Biochemist: The target is a YlbF family regulator from Phycisphaeraceae, possibly a single domain of it: MSDKQAILDAATEVGKLLKGSDAVERLNAAAKAFRDDVTAQRTVVDFNRFLQTLAQKESQGQPIEVEDKRKLTELQDKVASDPQLRNMQKAQMDYVDLLRAVDQAIQAQTGVDDATAGAGGGGNPFGG

The starting minibinder is: SPDRDAFRRAFNLFYRQAQRIAEEVADGNGESSKLTKKAIQAALVLFLVFFEAEENDDDLDEEKAEEVVQEALKKVKLALRILRRR

Folding the sequences together gives this model.
Amino acid sequence: MSDKQAILDAATEVGKLLKGSDAVERLNAAAKAFRDDVTAQRTVVDFNRFLQTLAQKESQGQPIEVEDKRKLTELQDKVASDPQLRNMQKAQMDYVDLLRAVDQAIQAQTGVDDATAGAGGGGNPFGG
Amino acid sequence: SPDRDAFRRAFNLFYRQAQRIAEEVADGNGESSKLTKKAIQAALVLFLVFFEAEENDDDLDEEKAEEVVQEALKKVKLALRILRRR
């Protein structure tokens, strides 16, 4: 067994704790609520289909029209106002915040992530 | 369930990459935080659509989840380009 295996075992234990956290439970509940909501699903499907249309227009050399941007904005506003999609977004952001805190705890012990991510900072954690 | 673990891993990778794309765009220009937030929300919605479709097809594995992430990232970049232009 190696240093790598010990690190992976510790990561597994962190994963078990995350799985039992309120953040993951809320995310799973939000995913289930989204799956049970036909209006939320239709809103997502409509948005995705329109983006696919825009991707096809660009691949064919067709310009993106003012009407296309208007419709994209309209569909984004429907996504933003849908209660299930808002709940999903909040649950996802809360989980990301938890993961960020875990990552920061790891960085506090290693220091390596600051060296790789912020190489231009001159040694100041505030980013200089 | 095991499918939910794959979903969480793919979602976390996708969300972090979408955030990095949005930050890269913001660093290069002045930008509206509303536009960046809408792009991240659109990316999350696209990921959920792709993941649900693959789960219903019963073919989801790690390679398929990675394909879903890559397709969603392409659409996030498209949305950001269009919304930034106008």
């Amino acid at each position: 067994m190696s240093d790598k295996q010990a690190i992976l075992d510790a990561a597994t234990e962190v994963g078990k704790l995350l799985k039992g956290s309120d953040a993951v439970e809320r995310l799973n509940a939000a995913a289930k609520a989204f799956r049970d909501d036909v209006t939320a699903q239709r809103t997502v499907v409509d948005f995705n289909r329109f983006l696919q249309t825009l991707a096809q227009k660009e691949s064919q050399g067709q310009p993106i029209e003012v009407e296309d941007k208007r419709k994209l904005t309209e569909l984004q506003d429907k996504v933003a106002s849908d209660p299930q999609l808002r709940n999903m977004q909040k649950a996802q952001m809360d989980y990301v915040d938890l993961l960020r805190a875990v990552d920061q705890a790891i960085q506090a012990q290693t220091g390596v992530d600051d060296a790789t991510a912020g190489a231009g900072g001159g040694g100041n954690p505030f980013g200089g | 369930s095991p499918d939910r673990d794959a979903f969480r891993r793919a979602f976390n990778l996708f969300y972090r990459q979408a955030q990095r794309i949005a930050e890269e765009v913001a660093d290069g220009n002045g930008e509206s935080s509303k536009l960046t937030k809408k792009a991240i929300q659109a990316a999350l919605v696209l990921f959920l659509v792709f993941f649900e479709a693959e789960e219903n097809d019963d073919d989801l594995d790690e390679e398929k989840a990675e394909e879903v992430v890559q397709e969603a990232l392409k659409k996030v970049k498209l949305a950001l380009r269009i919304l930034r232009r106008r």

Structural biologist: Every structure and binding outcome here is computed, not measured.

Biochemist: With that binder as the template, do p.Val45Asn, p.Glu55Leu and p.Lys75Trp together sacrifice binding strength?

Structural biologist: Yes, predicted strength falls sharply, and the design has no reliable pose. In the template, Val45 on the second helix packs against target Val79 and Leu85, Lys75 on the third hydrogen-bonds to target Asn48, and Glu55 has no steady partner. Polar asparagine may suit that greasy patch poorly, but any of the substitutions could contribute.

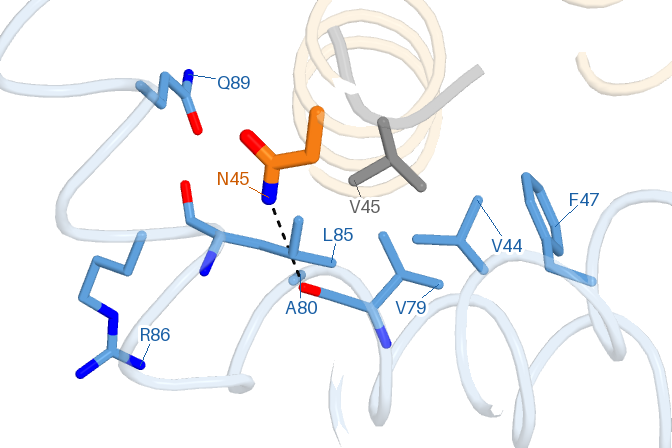
Binder p.Val45Asn near target Val79 and Leu85, with the old side chain gray, the new one orange and target residues blue. In every panel, a dashed line is a polar contact in that particular model; the text goes by what most predictions agree on, which may be fewer bonds.

Biochemist: Would p.Leu78Val make the binder better?

Structural biologist: Probably not; it looks worse, and its placement becomes uncertain. Leu78, on the third helix, rests against target Leu54, Ala55 and Glu58. Valine is still hydrophobic, but shorter and less favorable in helices, so reach or helix stability may suffer.

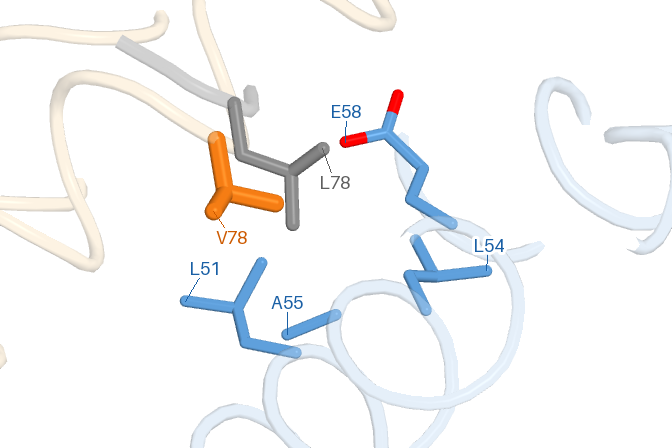
Binder p.Leu78Val beside target Leu54, Ala55 and Glu58.

Biochemist: Could p.Asn56Glu, p.Ile82Lys and p.Arg86Tyr weaken the interaction?

Structural biologist: Yes, they likely weaken it greatly, leaving no dependable pose. Ile82, late in the third helix, sits against target Leu54, Ile64 and Leu72, an awkward place for a charge. Lysine is the main suspect, since Asn56 only grazes target Arg35 and Arg86 has no lasting contact.

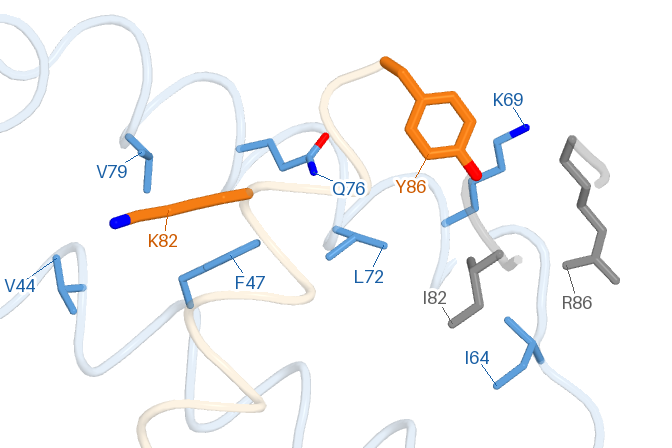
Binder p.Ile82Lys and p.Arg86Tyr overlaid on the template pose, with target Ile64, Lys69 and Leu72.

Biochemist: Are p.Leu46Phe, p.Val49Leu and p.Arg81Phe tolerated without loss of affinity?

Structural biologist: Yes, predicted affinity is about unchanged, so the template stays. On the second helix, Phe46 adds target Phe47 and Leu51 to the existing Asn48 contact, and Leu49 keeps target Val44 while reaching Asn48. However, the binder shifts, and the salt bridges from Arg81 to target Glu58 and Lys38 to target Asp77 disappear. Gains and losses may cancel.

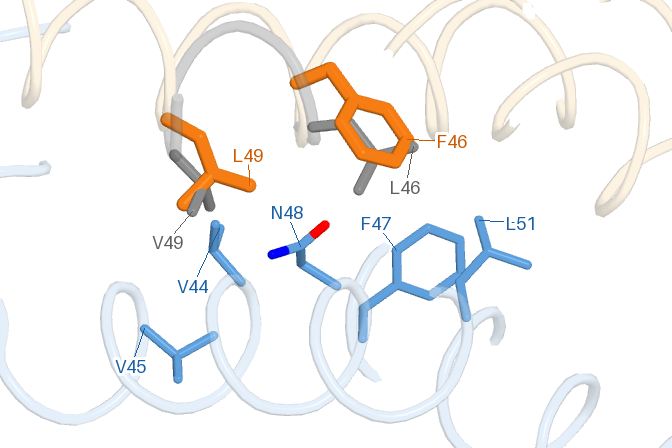
Binder p.Leu46Phe and p.Val49Leu near target Val44, Phe47, Asn48 and Leu51.

Biochemist: Does the design with p.Val45Ala and p.Leu46Tyr bind more tightly than the template?

Structural biologist: No, modelled binding is essentially unchanged, and neither is kept. Ala45 trades target Val79 and Leu85 for Val44, while Tyr46 lies against target Asn48 as leucine does. The binder resettles, gaining contacts with target Gln76, Met88 and Gln92 but losing the Lys75 hydrogen bond and Arg85's salt bridge to target Glu58. A smaller nonpolar residue seems acceptable at 45.

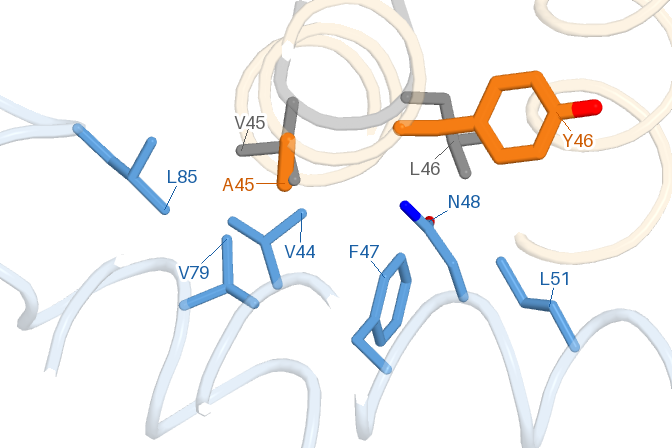
Binder p.Val45Ala and p.Leu46Tyr with target Val44, Asn48, Val79 and Leu85.

Biochemist: Does p.Lys37Arg sacrifice binding strength?

Structural biologist: No, predicted strength is preserved, with no gain to carry forward. This second-helix position keeps its positive charge, and neither side chain steadily touches the target.

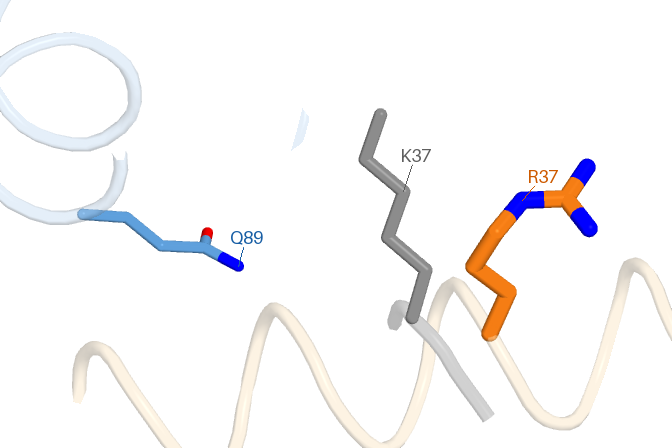
Binder p.Lys37Arg with target Gln89.

Biochemist: Would p.Arg8Lys, p.Phe50Asn and p.Glu52Pro make the binder better?

Structural biologist: Probably not; it looks unchanged, so the template stands. Lys8, on the first helix, brushes target Tyr95. On the second, Asn50 loses a faint contact with target Asn48, and Pro52 gives up the salt bridge to target Arg35. Proline usually disrupts helices, so the tolerance is surprising. New packing of binder Gln19 and Ala22 against target Pro125 might compensate.

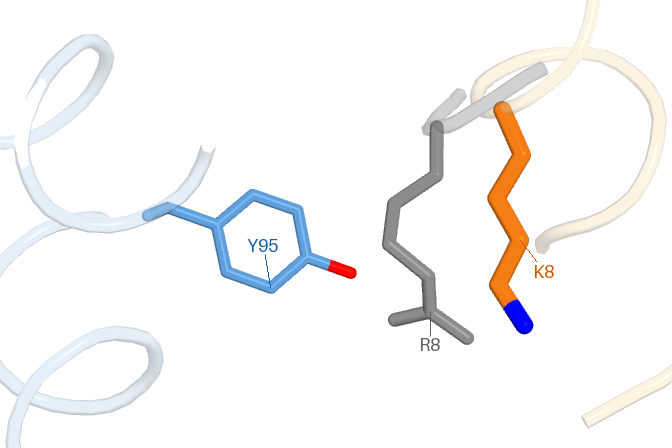
Binder p.Arg8Lys near target Tyr95, with the old binder overlaid on the new pose.

Biochemist: Could p.Leu46Ala, p.Phe50Leu and p.Ile82Asn weaken the interaction?

Structural biologist: Yes, they likely weaken it severely, and no trustworthy pose emerges. Asparagine brings a polar group to Ile82's hydrophobic site, while alanine shortens the side chain that meets target Asn48. Phe50 makes only glancing contact, so I suspect the other substitutions, without being able to separate them.

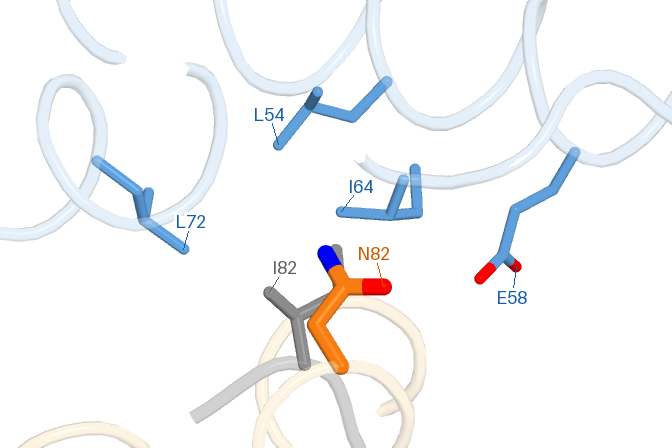
Binder p.Ile82Asn overlaid on the template pose, with target Leu54, Ile64 and Leu72.

Biochemist: Are p.Asp5Arg, p.Lys37Gln and p.Ala42Gly tolerated without loss of affinity?

Structural biologist: Yes, and predicted affinity even improves, making this the new template. Positions 5 and 37 have no steady target contact before or after. Ala42, on the second helix, packs against target Phe47, whereas glycine only skims Phe47 and Val79, and the pose shifts. Removing the methyl group may let the helix seat better, though the contacts don't establish that.

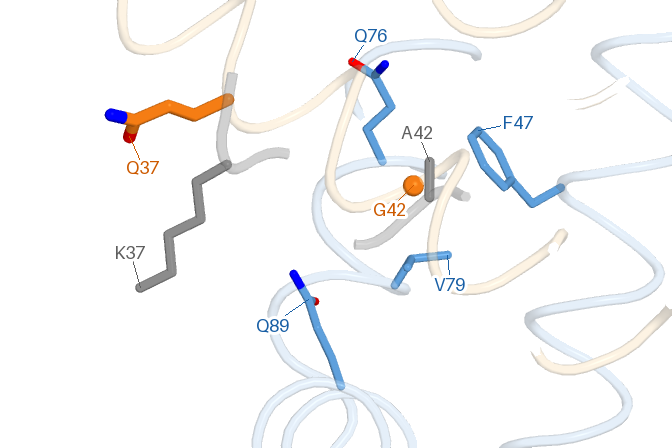
Binder p.Ala42Gly and p.Lys37Gln with target Phe47, Gln76, Val79 and Gln89.

Biochemist: Does the design with p.Lys38His and p.Glu52Ala bind more tightly than this template?

Structural biologist: No, predicted binding is weaker. Lys38, on the second helix, forms a salt bridge with target Asp77; shorter, mostly neutral histidine merely brushes Gln76 and Asp77. Glu52 only grazes target Ala31 in this template, and alanine loses that. The binder also moves, taking Tyr15 off target Met93. The lost charge pair is a plausible cause.

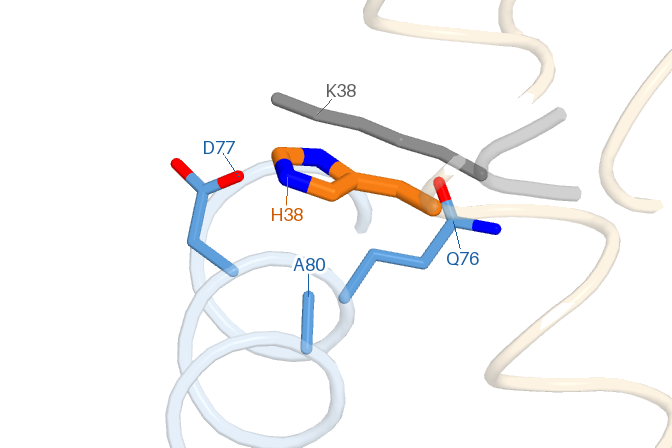
Binder p.Lys38His beside target Gln76, Asp77 and Ala80.

Biochemist: Do p.Arg5Tyr and p.Leu78Gln sacrifice binding strength?

Structural biologist: Yes, predicted strength drops. Position 5 remains out of contact. In a shifted pose, Gln78 keeps target Ala55 and hydrogen-bonds to the backbone of target Leu51, but loses target Leu54. Together with the valine result, this suggests that the site prefers leucine's shape and nonpolar surface.

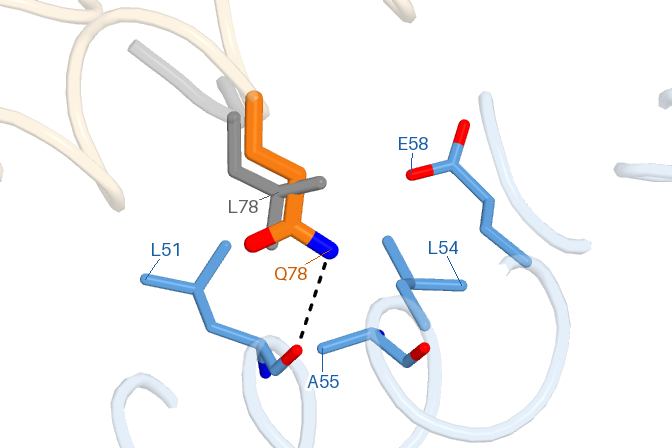
Binder p.Leu78Gln with target Leu51, Leu54 and Ala55.

Biochemist: Would p.Asp3Thr, p.Leu48Phe and p.Glu52Asp make the binder better?

Structural biologist: Probably not; it looks worse. Position 3 stays clear of the target. On the second helix, Phe48 keeps leucine's contacts with target Met88 and Gln92 and adds Leu27 and Ala31, while Asp52 forms a salt bridge with target Arg35. Those gains don't explain a decline, but the pose moves, perhaps pushed by the bulky ring.

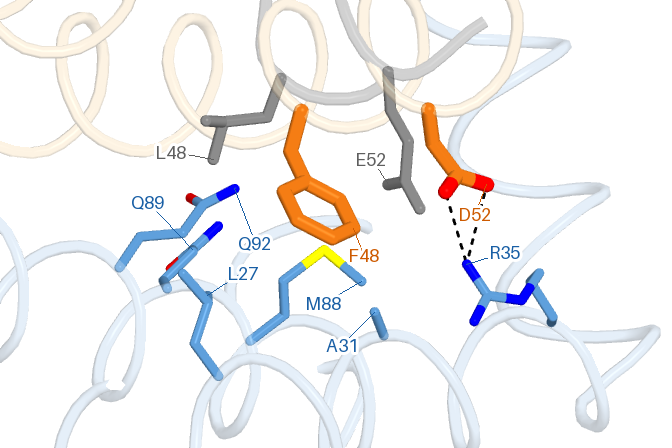
Binder p.Leu48Phe and p.Glu52Asp with target Leu27, Ala31, Arg35, Met88 and Gln92.

Biochemist: Could p.Glu52Asp with p.Asn56Gln weaken the interaction?

Structural biologist: Unlikely; they should strengthen it, and this design becomes the template. Asp52 again exchanges a faint contact with target Ala31 for the Arg35 salt bridge. Gln56, a helical turn away, just reaches that arginine, where asparagine has no steady contact. The pair shares the credit, and the result casts more suspicion on Phe48 in the previous design.

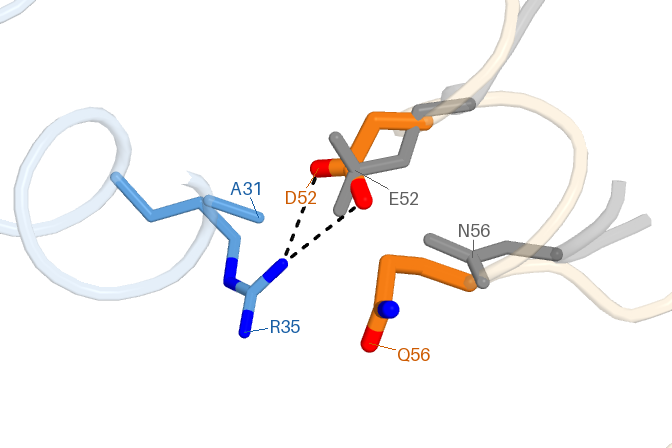
Binder p.Glu52Asp and p.Asn56Gln near target Ala31 and Arg35.

Biochemist: Are p.Phe11Leu, p.Ile82Arg and p.Arg85Leu tolerated without loss of affinity?

Structural biologist: No, much of the predicted affinity is lost, along with any reliable pose. Phe11, on the first helix, packs against target Gln92 and Val96. Arg85, in the tail, pairs with target Glu58 and makes a backbone hydrogen bond to target Lys69. Shrinking the first, neutralizing the second and placing a charge in Ile82's hydrophobic site could each hurt.

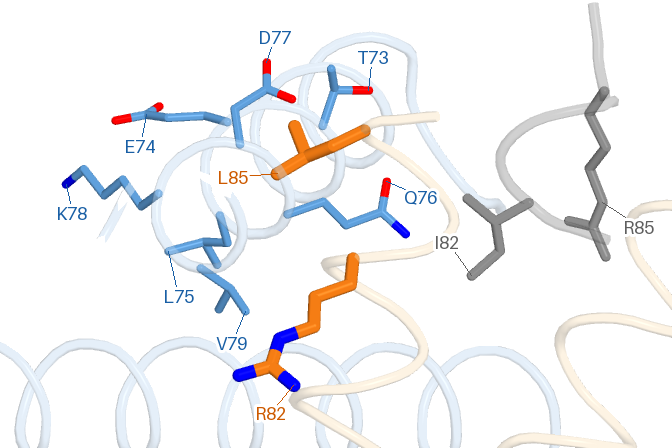
Binder p.Ile82Arg and p.Arg85Leu overlaid on the template pose, with target Thr73, Gln76 and Asp77.

Biochemist: Does the p.Glu54Leu design bind more tightly than the template?

Structural biologist: Yes, it is predicted to, and it becomes the template. Neither residue at this second-helix position steadily touches the target, although binder Lys38 gains packing against target Gln76. The effect may be indirect, through helix stability or overall charge; the contacts leave it largely unexplained.

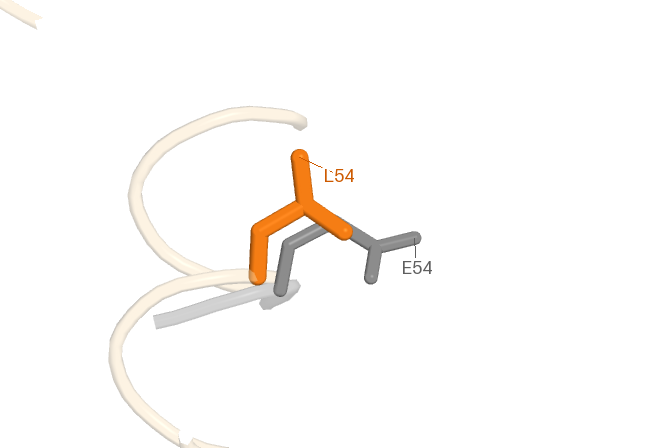
Binder p.Glu54Leu, with no target residue close enough to draw.

Biochemist: Do p.Gly42Val and p.Ile82Val sacrifice binding strength?

Structural biologist: Yes, predicted strength falls steeply. Val42 packs against target Phe47, which glycine only skims. Val82 keeps target Ile64 and Leu72 but swaps Leu54 for Lys69. The binder shifts, gaining some contacts but losing the Lys38 salt bridge, Phe7's contact with target Gln92 and Phe11's with target Val96. Valine at 42 may wedge the helices apart.

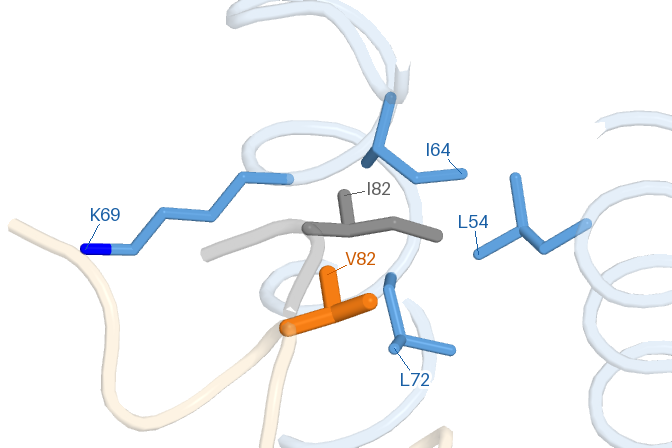
Binder p.Ile82Val with target Leu54, Ile64, Lys69 and Leu72.

Biochemist: Would p.Arg8Val, p.Phe11Glu and p.Ile82Val make the binder better?

Structural biologist: Probably not; it looks worse. Val8 just brushes target Leu99. Glu11 hydrogen-bonds to target Gln92 but loses Val96, possibly a poor trade for an aromatic ring. Val82 retains all of isoleucine's partners and adds target Lys69. The milder decline hints that Val42 contributes to the previous design's larger one, though valine at 82 is never tested alone.

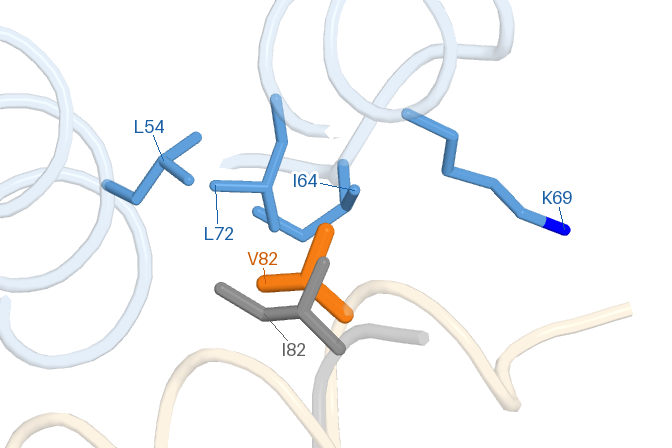
Binder p.Ile82Val among target Leu54, Ile64, Lys69 and Leu72.

Biochemist: Which design is best overall?

Structural biologist: The one carrying p.Asp5Arg, p.Lys37Gln, p.Ala42Gly, p.Glu52Asp, p.Glu54Leu and p.Asn56Gln. It is predicted to bind far better than the starting binder, with a confidently modelled interface. Its sequence is: SPDRRAFRRAFNLFYRQAQRIAEEVADGNGESSKLTQKAIQGALVLFLVFFDALEQDDDLDEEKAEEVVQEALKKVKLALRILRRR

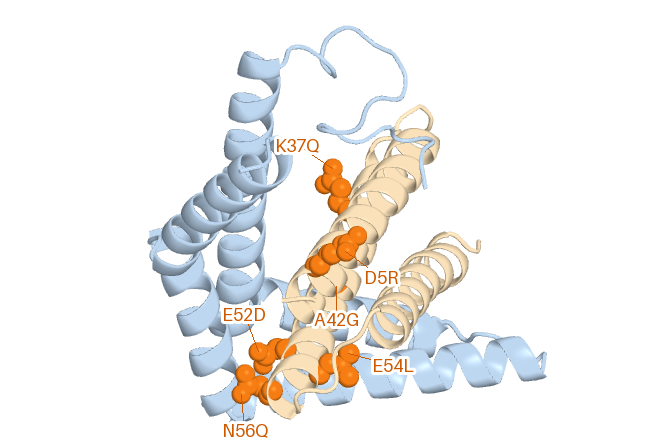
The final complex, with the target pale blue, the binder pale orange and side chains that differ from the start as orange spheres.

Biochemist: What does this target want from a binder?

Structural biologist: The predictions favor a hydrophobic face bordered by charge pairs. On the third helix, that means Leu78 against target Leu51, Leu54 and Ala55, and Ile82 against target Leu54, Ile64 and Leu72. On the second, nonpolar residues at 45, 48 and 49 cover target Val44, Val79, Leu85 and Met88, position 46 accepts leucine or an aromatic ring, and Gln41 hydrogen-bonds to target Gln89. Position 42 appears best kept tiny. On the first helix, Phe7 and Phe11 meet target Gln92, with Phe11 also reaching Val96.

Around that core, the favored design pairs Lys38 with target Asp77, Asp52 and Gln56 with target Arg35, Lys75 with target Asn48, and Arg81 and Arg85 with target Glu58, although some of these links can be traded away. Leucine at 54 helps in the models without steady contact.

The predictions argue against shortening Leu78 and, less directly because other substitutions accompany them, against polar or charged residues at 78 and 82, extra bulk at 42 or 48, and giving up Phe11 or Lys38.